# Editing an antibody Fv against a Bacteroides efflux protein

The target was an outer membrane efflux protein from Bacteroides oleiciplenus YIT 12058, or possibly one domain of it.

Target sequence: MYSEIEQAVADMNGQADEFYQADRQEEAMKIAHQLNLRKYEEGLVSAIDLHTSANRLMQARAEKLNARLKYSLKKRLVNYYKGEPFIGE

Starting antibody Fv: VH: EVQLLESGGDLIQPGGSLRLSCAASGVDFDLARLSWVRQAPGKGLEWVSIIPGGGSTYYADSVKGRFTISRDNSKNTLYLQMHSLRAEDTAVYYCARNGSLGSIDVWGKGTTVTVSS VL: DIVMTQSPSFLSASVGDRVTITCRASQGNSLGLAWYQQKPGKAPKLLIQAAFIPESGVPSRFSGSGSGTEFTLTISSLQPEDFATYYCQQRYGDTLTFGQGTKVEIK

Co-folded model of the target and the binder:
């Protein structure tokens, strides 16, 4: 049905937006952690500060992975309503 | 391995329209951040446009209102629709992927657009 | 608007020389700066991202440094294959700006 397809596409696009925000957050945490690593090598921050930024980066990576997986599921639902191959692709 | 291949470059008169295509392979296309970058003959690199995975689009001031970036996820293809072409739009146009740190980590080979009378 | 200014625009150096290229941003305090190498007739190649992180496969003689508004690319011992034009590029939000380029010629 057209309305079911339209809703599934809207949900997929919404999940792509969530992935984009998670991707931006992971980018910010990666840069922050790399900066802290340089500062740690120079003696300007503590090992606790370095571990804190590493943990934040790991959390952002997990959120990005989850958003990617959710997008993949929404895309499979769109393909199902359109009658496209469901298997593995 | 990610590969990007541009096509659609041509010779066209000022005021004309042209659509560039970029076929992508080896990439999770739907969520990739994709850009167009151009280089006029003998000149430096100029960023043209970007489409992140979320559907928002951004343009350099020099092309705003004349160029439209879009993507077709079912075909793994990025597009640049160009209208009101000017002589200064003459360039090699590169399709590009922006990596997670915001830098361009994959470049296509380029397609040449020439705008002249 | 961000303007990226590279210096020098052109340099000529001998194999083995230490070469330094400077990129200055008109504003911003970002680690999103990148360096690219472009050889004639080829697409650019990413060398350094986030001001100081080398891309995989980039020779160790290439290094990046700087922060705020001033950044440098250093080639510690210039090789014949390093003849190219080098570009810096800043990302500000979702827009990109390139420097005007630095052409490096080997004597």
């Amino acid at each position: 049905m057209y309305s079911e397809i339209e809703q599934a596409v809207a949900d997929m696009n919404g999940q792509a937006d969530e992935f984009y925000q998670a991707d931006r957050q992971e980018e910010a945490m990666k840069i922050a952690h790399q900066l802290n690593l340089r500062k740690y090598e120079e003696g300007l921050v503590s090992a606790i500060d370095l571990h804190t930024s590493a943990n934040r980066l790991m959390q952002a990576r997990a959120e990005k992975l989850n958003a990617r997986l959710k997008y993949s599921l929404k895309k499979r639902l769109v393909n199902y309503y359109k009658g496209e191959p469901f298997i593995g692709e | 391995e990610v590969q990007l291949l541009e096509s659609g470059g041509d010779l066209i008169q000022p005021g004309g329209s042209l659509r560039l295509s970029c076929a992508a392979s080896g990439v999770d296309f739907d969520l990739a951040r994709l850009s167009w970058v151009r280089q006029a003959p003998g000149k430096g690199l100029e960023w043209v446009s970007i489409i992140p995975g979320g559907g928002s689009t951004y343009y350099a001031d020099s092309v705003k209102g004349r160029f439209t970036i879009s993507r077709d996820n079912s075909k793994n293809t990025l597009y640049l629709q160009m209208h009101s072409l000017r002589a200064e739009d003459t360039a090699v146009y590169y399709c590009a992927r922006n990596g997670s740190l915001g830098s361009i980590d994959v470049w296509g080979k380029g397609t040449t657009v020439t705008v002249s009378s | 608007d961000i303007v990226m200014t590279q210096s020098p625009s052109f340099l000529s150096a001998s194999v083995g020389d230490r070469v330094t290229i400077t990129c200055r941003a008109s504003q911003g305090n970002s680690l999103g700066l990148a360096w690219y190498q472009q050889k004639p007739g080829k697409a650019p190649k990413l060398l350094i991202q986030a001001a100081f992180i080398p891309e995989s496969g980039v020779p160790s003689r290439f290094s990046g440094s700087g922060s705020g508004t001033e950044f440098t690319l250093t080639i510690s011992s210039l090789q014949p294959e390093d003849f190219a034009t080098y570009y810096c590029q800043q990302r500000y939000g979702d827009t990109l700006t390139f420097g005007q380029g630095t052409k490096v010629e080997i004597k």

The site lay on helices, with Tyr20 beside the charged Asp23, Arg24 and Glu27, a nonpolar patch around Ile31, and Tyr71 near Arg68 and Lys75. Antibody residues are marked HC (heavy chain) or LC (light chain) and numbered sequentially along each chain; unmarked residues are the target's. All structures and binding outcomes here were predicted by computer, not measured. Each round edited the working design, the best so far, and was judged against it.

1. The first round changed HC Asp30 to Trp and LC Asp94 to Phe. HC Asp30 had hydrogen-bonded to Tyr71, formed a salt bridge with Lys75 and rested against both; LC Asp94 had bonded to Tyr20 and paired with Arg24. Computed binding fell sharply, and no reliable pose emerged. Removing two carboxylates from positively charged partners was a plausible cause.

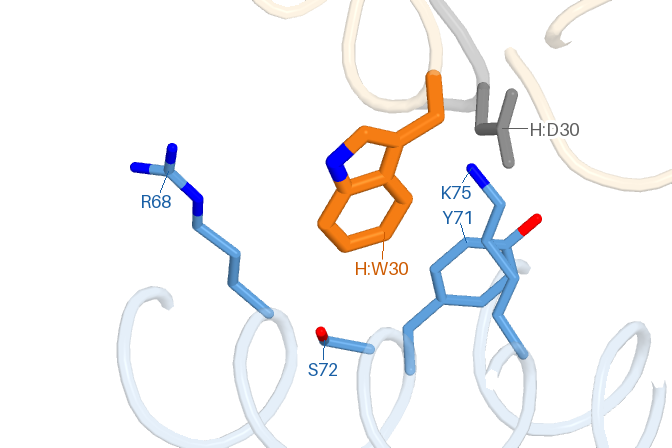
HC Asp30 to Trp near Arg68, Tyr71, Ser72 and Lys75, with the old side chain gray, the new one orange and target residues blue. The close-ups each come from a single predicted structure, whose polar contacts are dashed; the text counts only contacts that most of the models share.

2. HC Asp30 to Tyr, at the Tyr71 and Lys75 contact, came with LC Phe52 to Leu, where the ring had lain against Gln34 and Arg38. The pair was expected to reduce affinity. The pose was uncertain, but tyrosine could not supply the lost charge, and leucine offered no flat face.

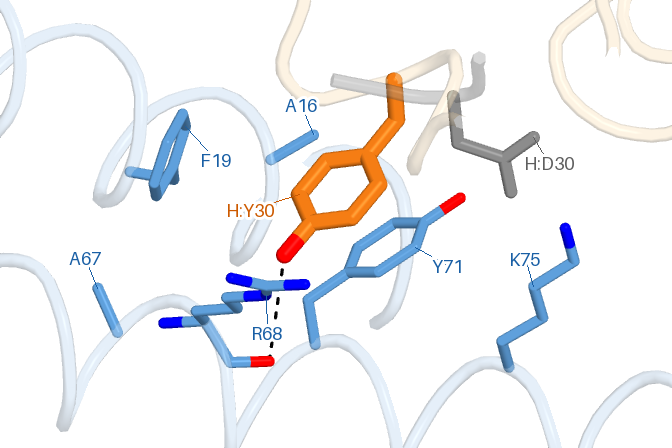
HC Asp30 to Tyr among Ala16, Phe19, Ala67, Arg68, Tyr71 and Lys75.

3. The edits were HC Gly53 to Asp and HC Leu101 to Lys. The glycine had grazed Ala16 and Tyr20, and the leucine had leaned on Lys30. Computed binding went far down, without a dependable pose. Placing a positive charge beside Lys30 may have contributed.

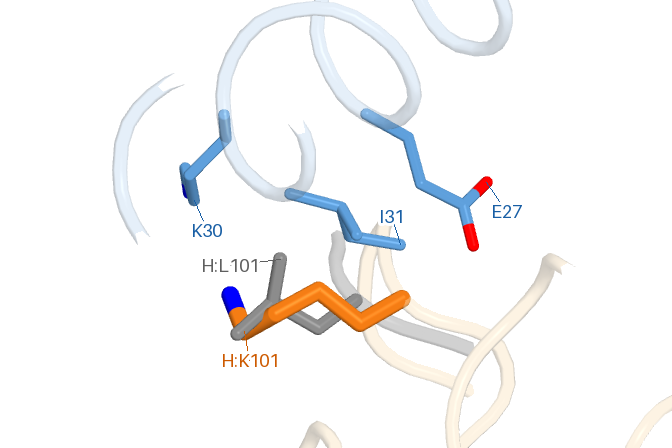
HC Leu101 to Lys near Glu27, Lys30 and Ile31, with the variant overlaid on the earlier pose.

4. HC Gly53 to Lys, beside Ala16 and Tyr20, accompanied LC Leu31 to Ile, which altered a contact with Ile31. Predicted affinity declined. HC Lys53 lay against Ala16 and Tyr20 and bonded to the latter through its backbone, but LC Ile31 had no lasting contact. The pose shifted and packing on Tyr20, Arg68 and Lys75 was lost elsewhere, apparently outweighing the gain.

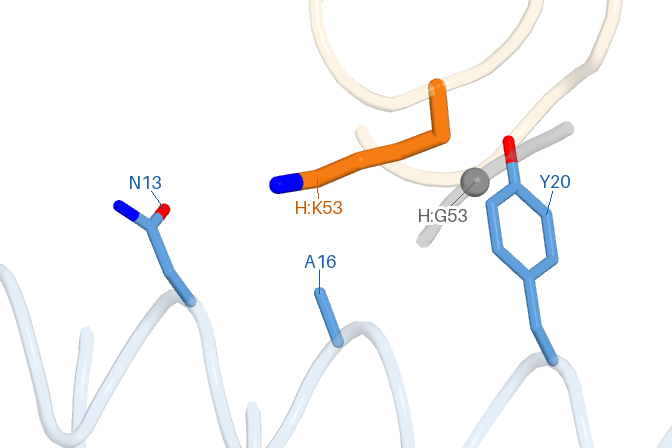
HC Gly53 to Lys beside Asn13, Ala16 and Tyr20.

5. Next came HC Ala32 to Leu and HC Ser100 to Ala. The alanine had made no consistent contact, while the serine had hydrogen-bonded to Lys30. Computed binding went up, and this became the working design. In a shifted pose, HC Ala100 nestled against Asp23, Arg24 and Glu27, while HC Leu32 only brushed Tyr20. The HC Leu31 backbone bonded to Tyr20, LC Ile53 reached Ile31, and LC Arg91 no longer sat near the like-charged Arg24. This reseating probably repaid the lost Lys30 contacts, though neither edit could be credited alone.

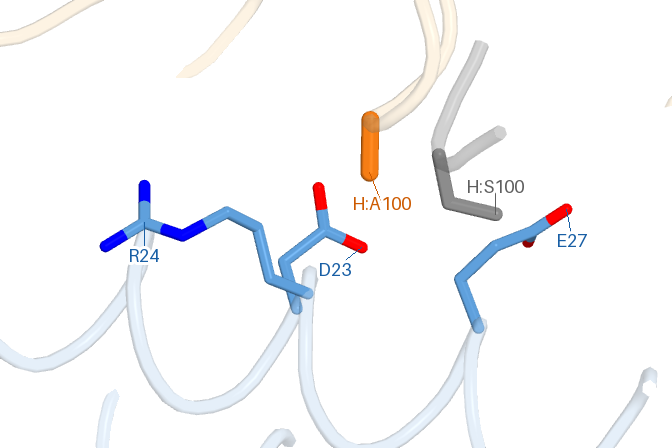
HC Ser100 to Ala beside Asp23, Arg24 and Glu27, with the old binder overlaid on the new pose.

6. HC Pro52 to Phe was combined with LC Ile53 to Leu. The proline had skimmed Tyr20; the isoleucine had touched Ile31 and Gln34. These edits were expected to reduce affinity greatly. HC Phe52 still only skimmed Tyr20, and LC Leu53 kept Gln34 but lost Ile31. The altered branching may have fitted less well, although so small a difference hardly explained the drop.

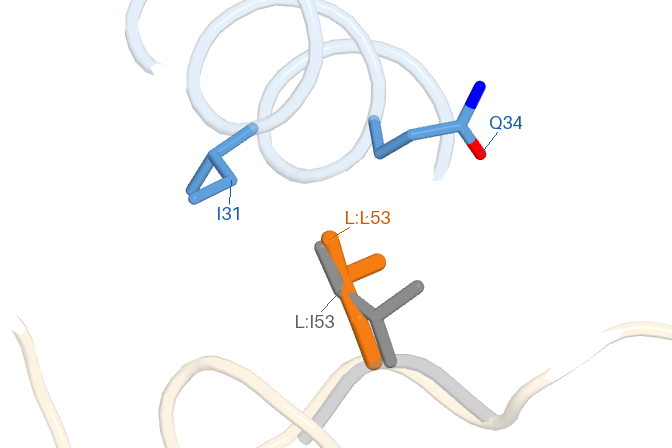
LC Ile53 to Leu next to Ile31 and Gln34.

7. This round took HC Asp30 to Val and HC Leu101 to Asn, replacing the partner of Tyr71 and Lys75 and a leucine now resting on Glu27. Computed binding dropped steeply. HC Asn101 added a hydrogen bond to Glu27. HC Val30 touched Tyr71 and bonded to Tyr20 through its backbone, while HC Asp28 took over Lys75. These substitutes seemingly could not offset losing the aspartate's bonds and two other Tyr20 contacts.

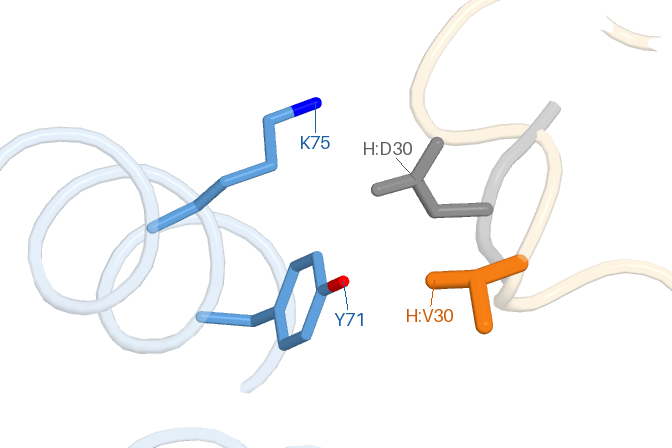
HC Asp30 to Val beside Tyr71 and Lys75.

8. HC Asp30 to Thr, again facing Tyr71 and Lys75, was paired with HC Gly54 to Lys, where the glycine had lightly touched Asp17 and Tyr20. A large fall in predicted affinity followed, and the pose was unresolved. Threonine could hydrogen-bond but not form a salt bridge, which may have mattered.

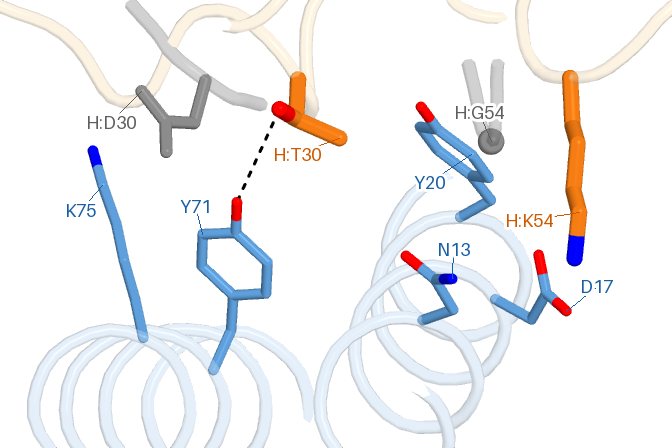
HC Asp30 to Thr and HC Gly54 to Lys, with Asn13, Asp17, Tyr20, Tyr71 and Lys75.

9. The edits were HC Arg33 to Thr and HC Ala100 to Tyr. The arginine had lain on Tyr20 and paired with Asp23, close to the like-charged Arg24; the alanine had touched Asp23, Arg24 and Glu27. Computed binding went down substantially. The pose moved, and HC Thr33 scarcely reached Tyr20. HC Tyr100 lay along Glu27, Lys30 and Ile31, bonding to the last one's backbone. Neither position now held Asp23, a possible cost.

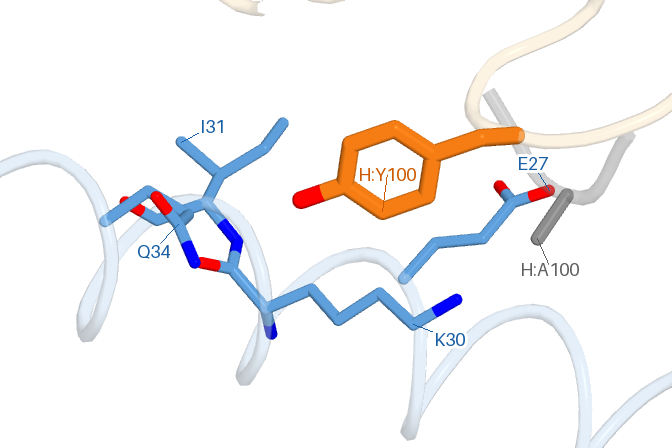
HC Ala100 to Tyr near Glu27, Lys30, Ile31 and Gln34, with the old binder overlaid on the new pose.

10. HC Arg33 to His, at Tyr20 and Asp23, was tried with the same HC Ala100 to Tyr, at Asp23, Arg24 and Glu27. A marked reduction in affinity was expected. HC His33 kept Tyr20 and hydrogen-bonded to Asp23, while HC Tyr100 again lay toward Ile31. LC Ile53 lost Ile31, and LC Arg91 returned near Arg24. Suspicion fell on the bulky tyrosine common to both rounds, though it was never tested alone.

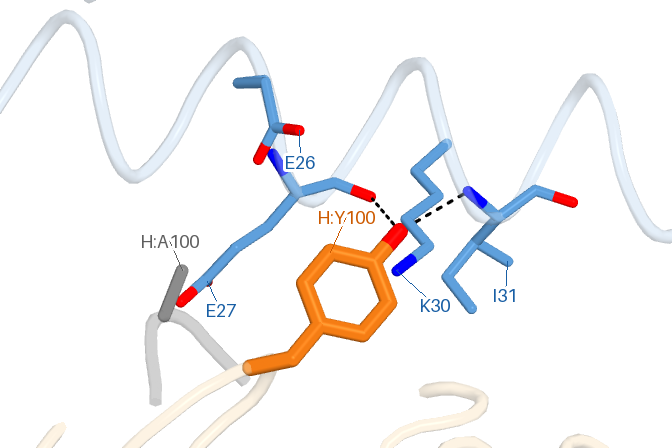
HC Ala100 to Tyr near Glu26, Glu27, Lys30 and Ile31, with the old binder overlaid on the new pose.

11. HC Leu31 to Val shortened a side chain that had touched Ala16, Phe19, Arg68 and Tyr71, and HC Arg33 to Phe replaced the partner of Tyr20 and Asp23. Computed binding sank a long way, with no trustworthy pose. Valine may have underfilled the space, and phenylalanine could not hydrogen-bond to Asp23.

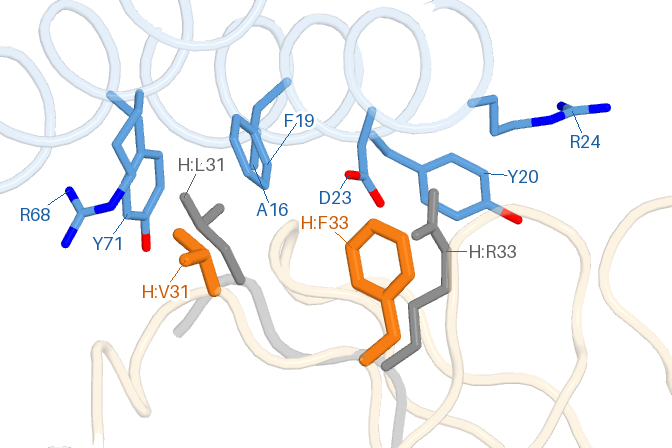
HC Leu31 to Val and HC Arg33 to Phe, with Ala16, Phe19, Tyr20, Asp23, Arg24, Arg68 and Tyr71.

12. HC Gly53 to Pro, at the edge of Tyr20, came with LC Phe52 to Leu, whose ring now spanned Ile31, Gln34, Leu35 and Arg38. The combination was expected to reduce affinity severely. No clear pose was found; proline may have constrained the loop, or leucine covered too little of the helix.

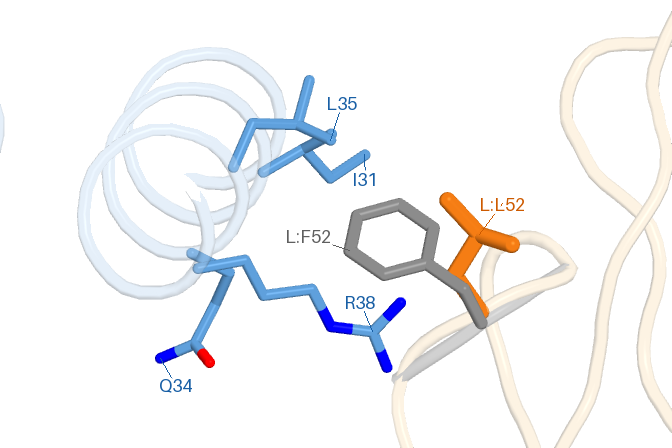
LC Phe52 to Leu near Ile31, Gln34, Leu35 and Arg38, with the variant overlaid on the earlier pose.

13. HC Asp30 to Glu lengthened the acid facing Tyr71 and Lys75, and HC Gly54 to Asn added a side chain near Asp17 and Tyr20. Computed binding was much lower. HC Glu30 kept the salt bridge and packing but lost the Tyr71 hydrogen bond, while HC Asn54 only grazed Tyr20. Charge alone may not have sufficed, though the asparagine could also have been responsible.

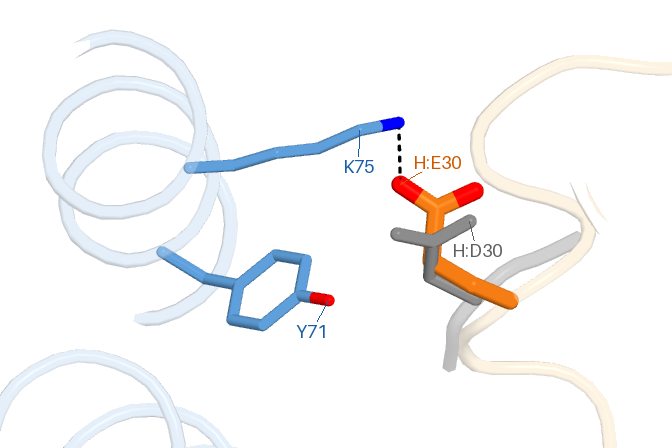
HC Asp30 to Glu beside Tyr71 and Lys75.

14. HC Leu31 to Ile reshaped the contact with Ala16, Phe19, Arg68 and Tyr71, and HC Gly53 to Ala added a methyl near Tyr20. Predicted affinity fell heavily, and the pose could not be placed reliably. Branching close to the backbone, as with valine, may have suited HC position 31 poorly, or the loop may have needed its glycine.

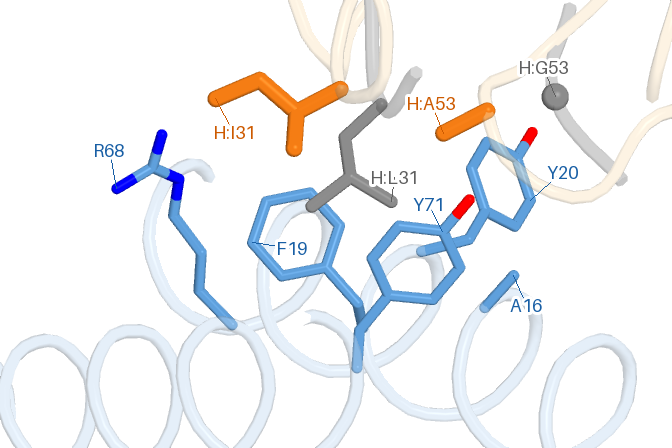
HC Leu31 to Ile and HC Gly53 to Ala, with Ala16, Phe19, Tyr20, Arg68 and Tyr71.

15. HC Arg33 to Tyr, at Tyr20 and Asp23, was joined by HC Pro52 to Phe, where the proline had made only glancing contact with Tyr20. The pair was expected to enhance affinity and was carried forward. Both rings packed against Tyr20, and HC Tyr33 also touched and hydrogen-bonded to Asp23 without putting a positive charge near Arg24. HC Leu101 reached Arg24 and LC Arg91 bonded to Tyr20, although the HC Leu31 backbone bond was lost. Since HC Phe52 had only skimmed Tyr20 in round 6, the rings may have worked together.

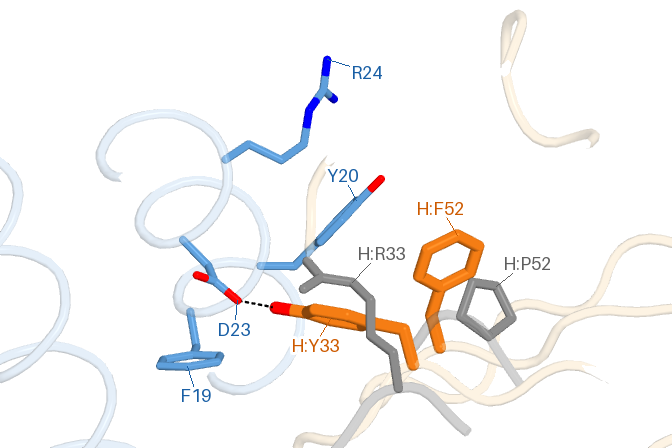
HC Arg33 to Tyr and HC Pro52 to Phe, with Phe19, Tyr20, Asp23 and Arg24.

The best design overall came from round 15 and carried HC Leu32, HC Tyr33, HC Phe52 and HC Ala100. Its computed binding was far above the start's, and its interface was confidently predicted.

Final sequence: VH: EVQLLESGGDLIQPGGSLRLSCAASGVDFDLLYLSWVRQAPGKGLEWVSIIFGGGSTYYADSVKGRFTISRDNSKNTLYLQMHSLRAEDTAVYYCARNGALGSIDVWGKGTTVTVSS VL: DIVMTQSPSFLSASVGDRVTITCRASQGNSLGLAWYQQKPGKAPKLLIQAAFIPESGVPSRFSGSGSGTEFTLTISSLQPEDFATYYCQQRYGDTLTFGQGTKVEIK

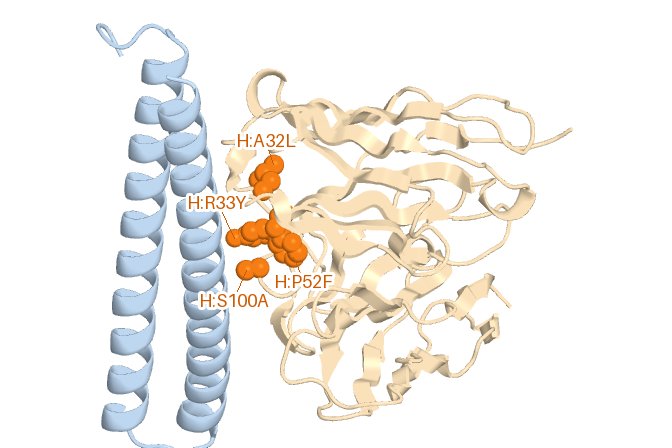
The final complex, with the target pale blue, the binder pale orange and side chains differing from the start as orange spheres.

For this target, the predictions favored aromatic packing on Tyr20 from HC Tyr33 and HC Phe52, with a hydrogen bond to Asp23. They favored a short acid, HC Asp30, for Tyr71 and Lys75, and HC Leu31 against Ala16, Phe19 and Tyr71. A small HC Ala100 lay against Asp23 and Arg24, with HC Leu101 along Arg24 and Glu27. The helix around Ile31 and Gln34 suited the ring of LC Phe52 and the branched LC Ile53. Because edits always came in pairs, the cautions were tentative: the predictions argued against replacing HC Asp30 or HC Leu31, enlarging HC Gly53 or HC Gly54, putting tyrosine at HC position 100, making HC Leu101 polar, or using leucine at LC position 52 or 53.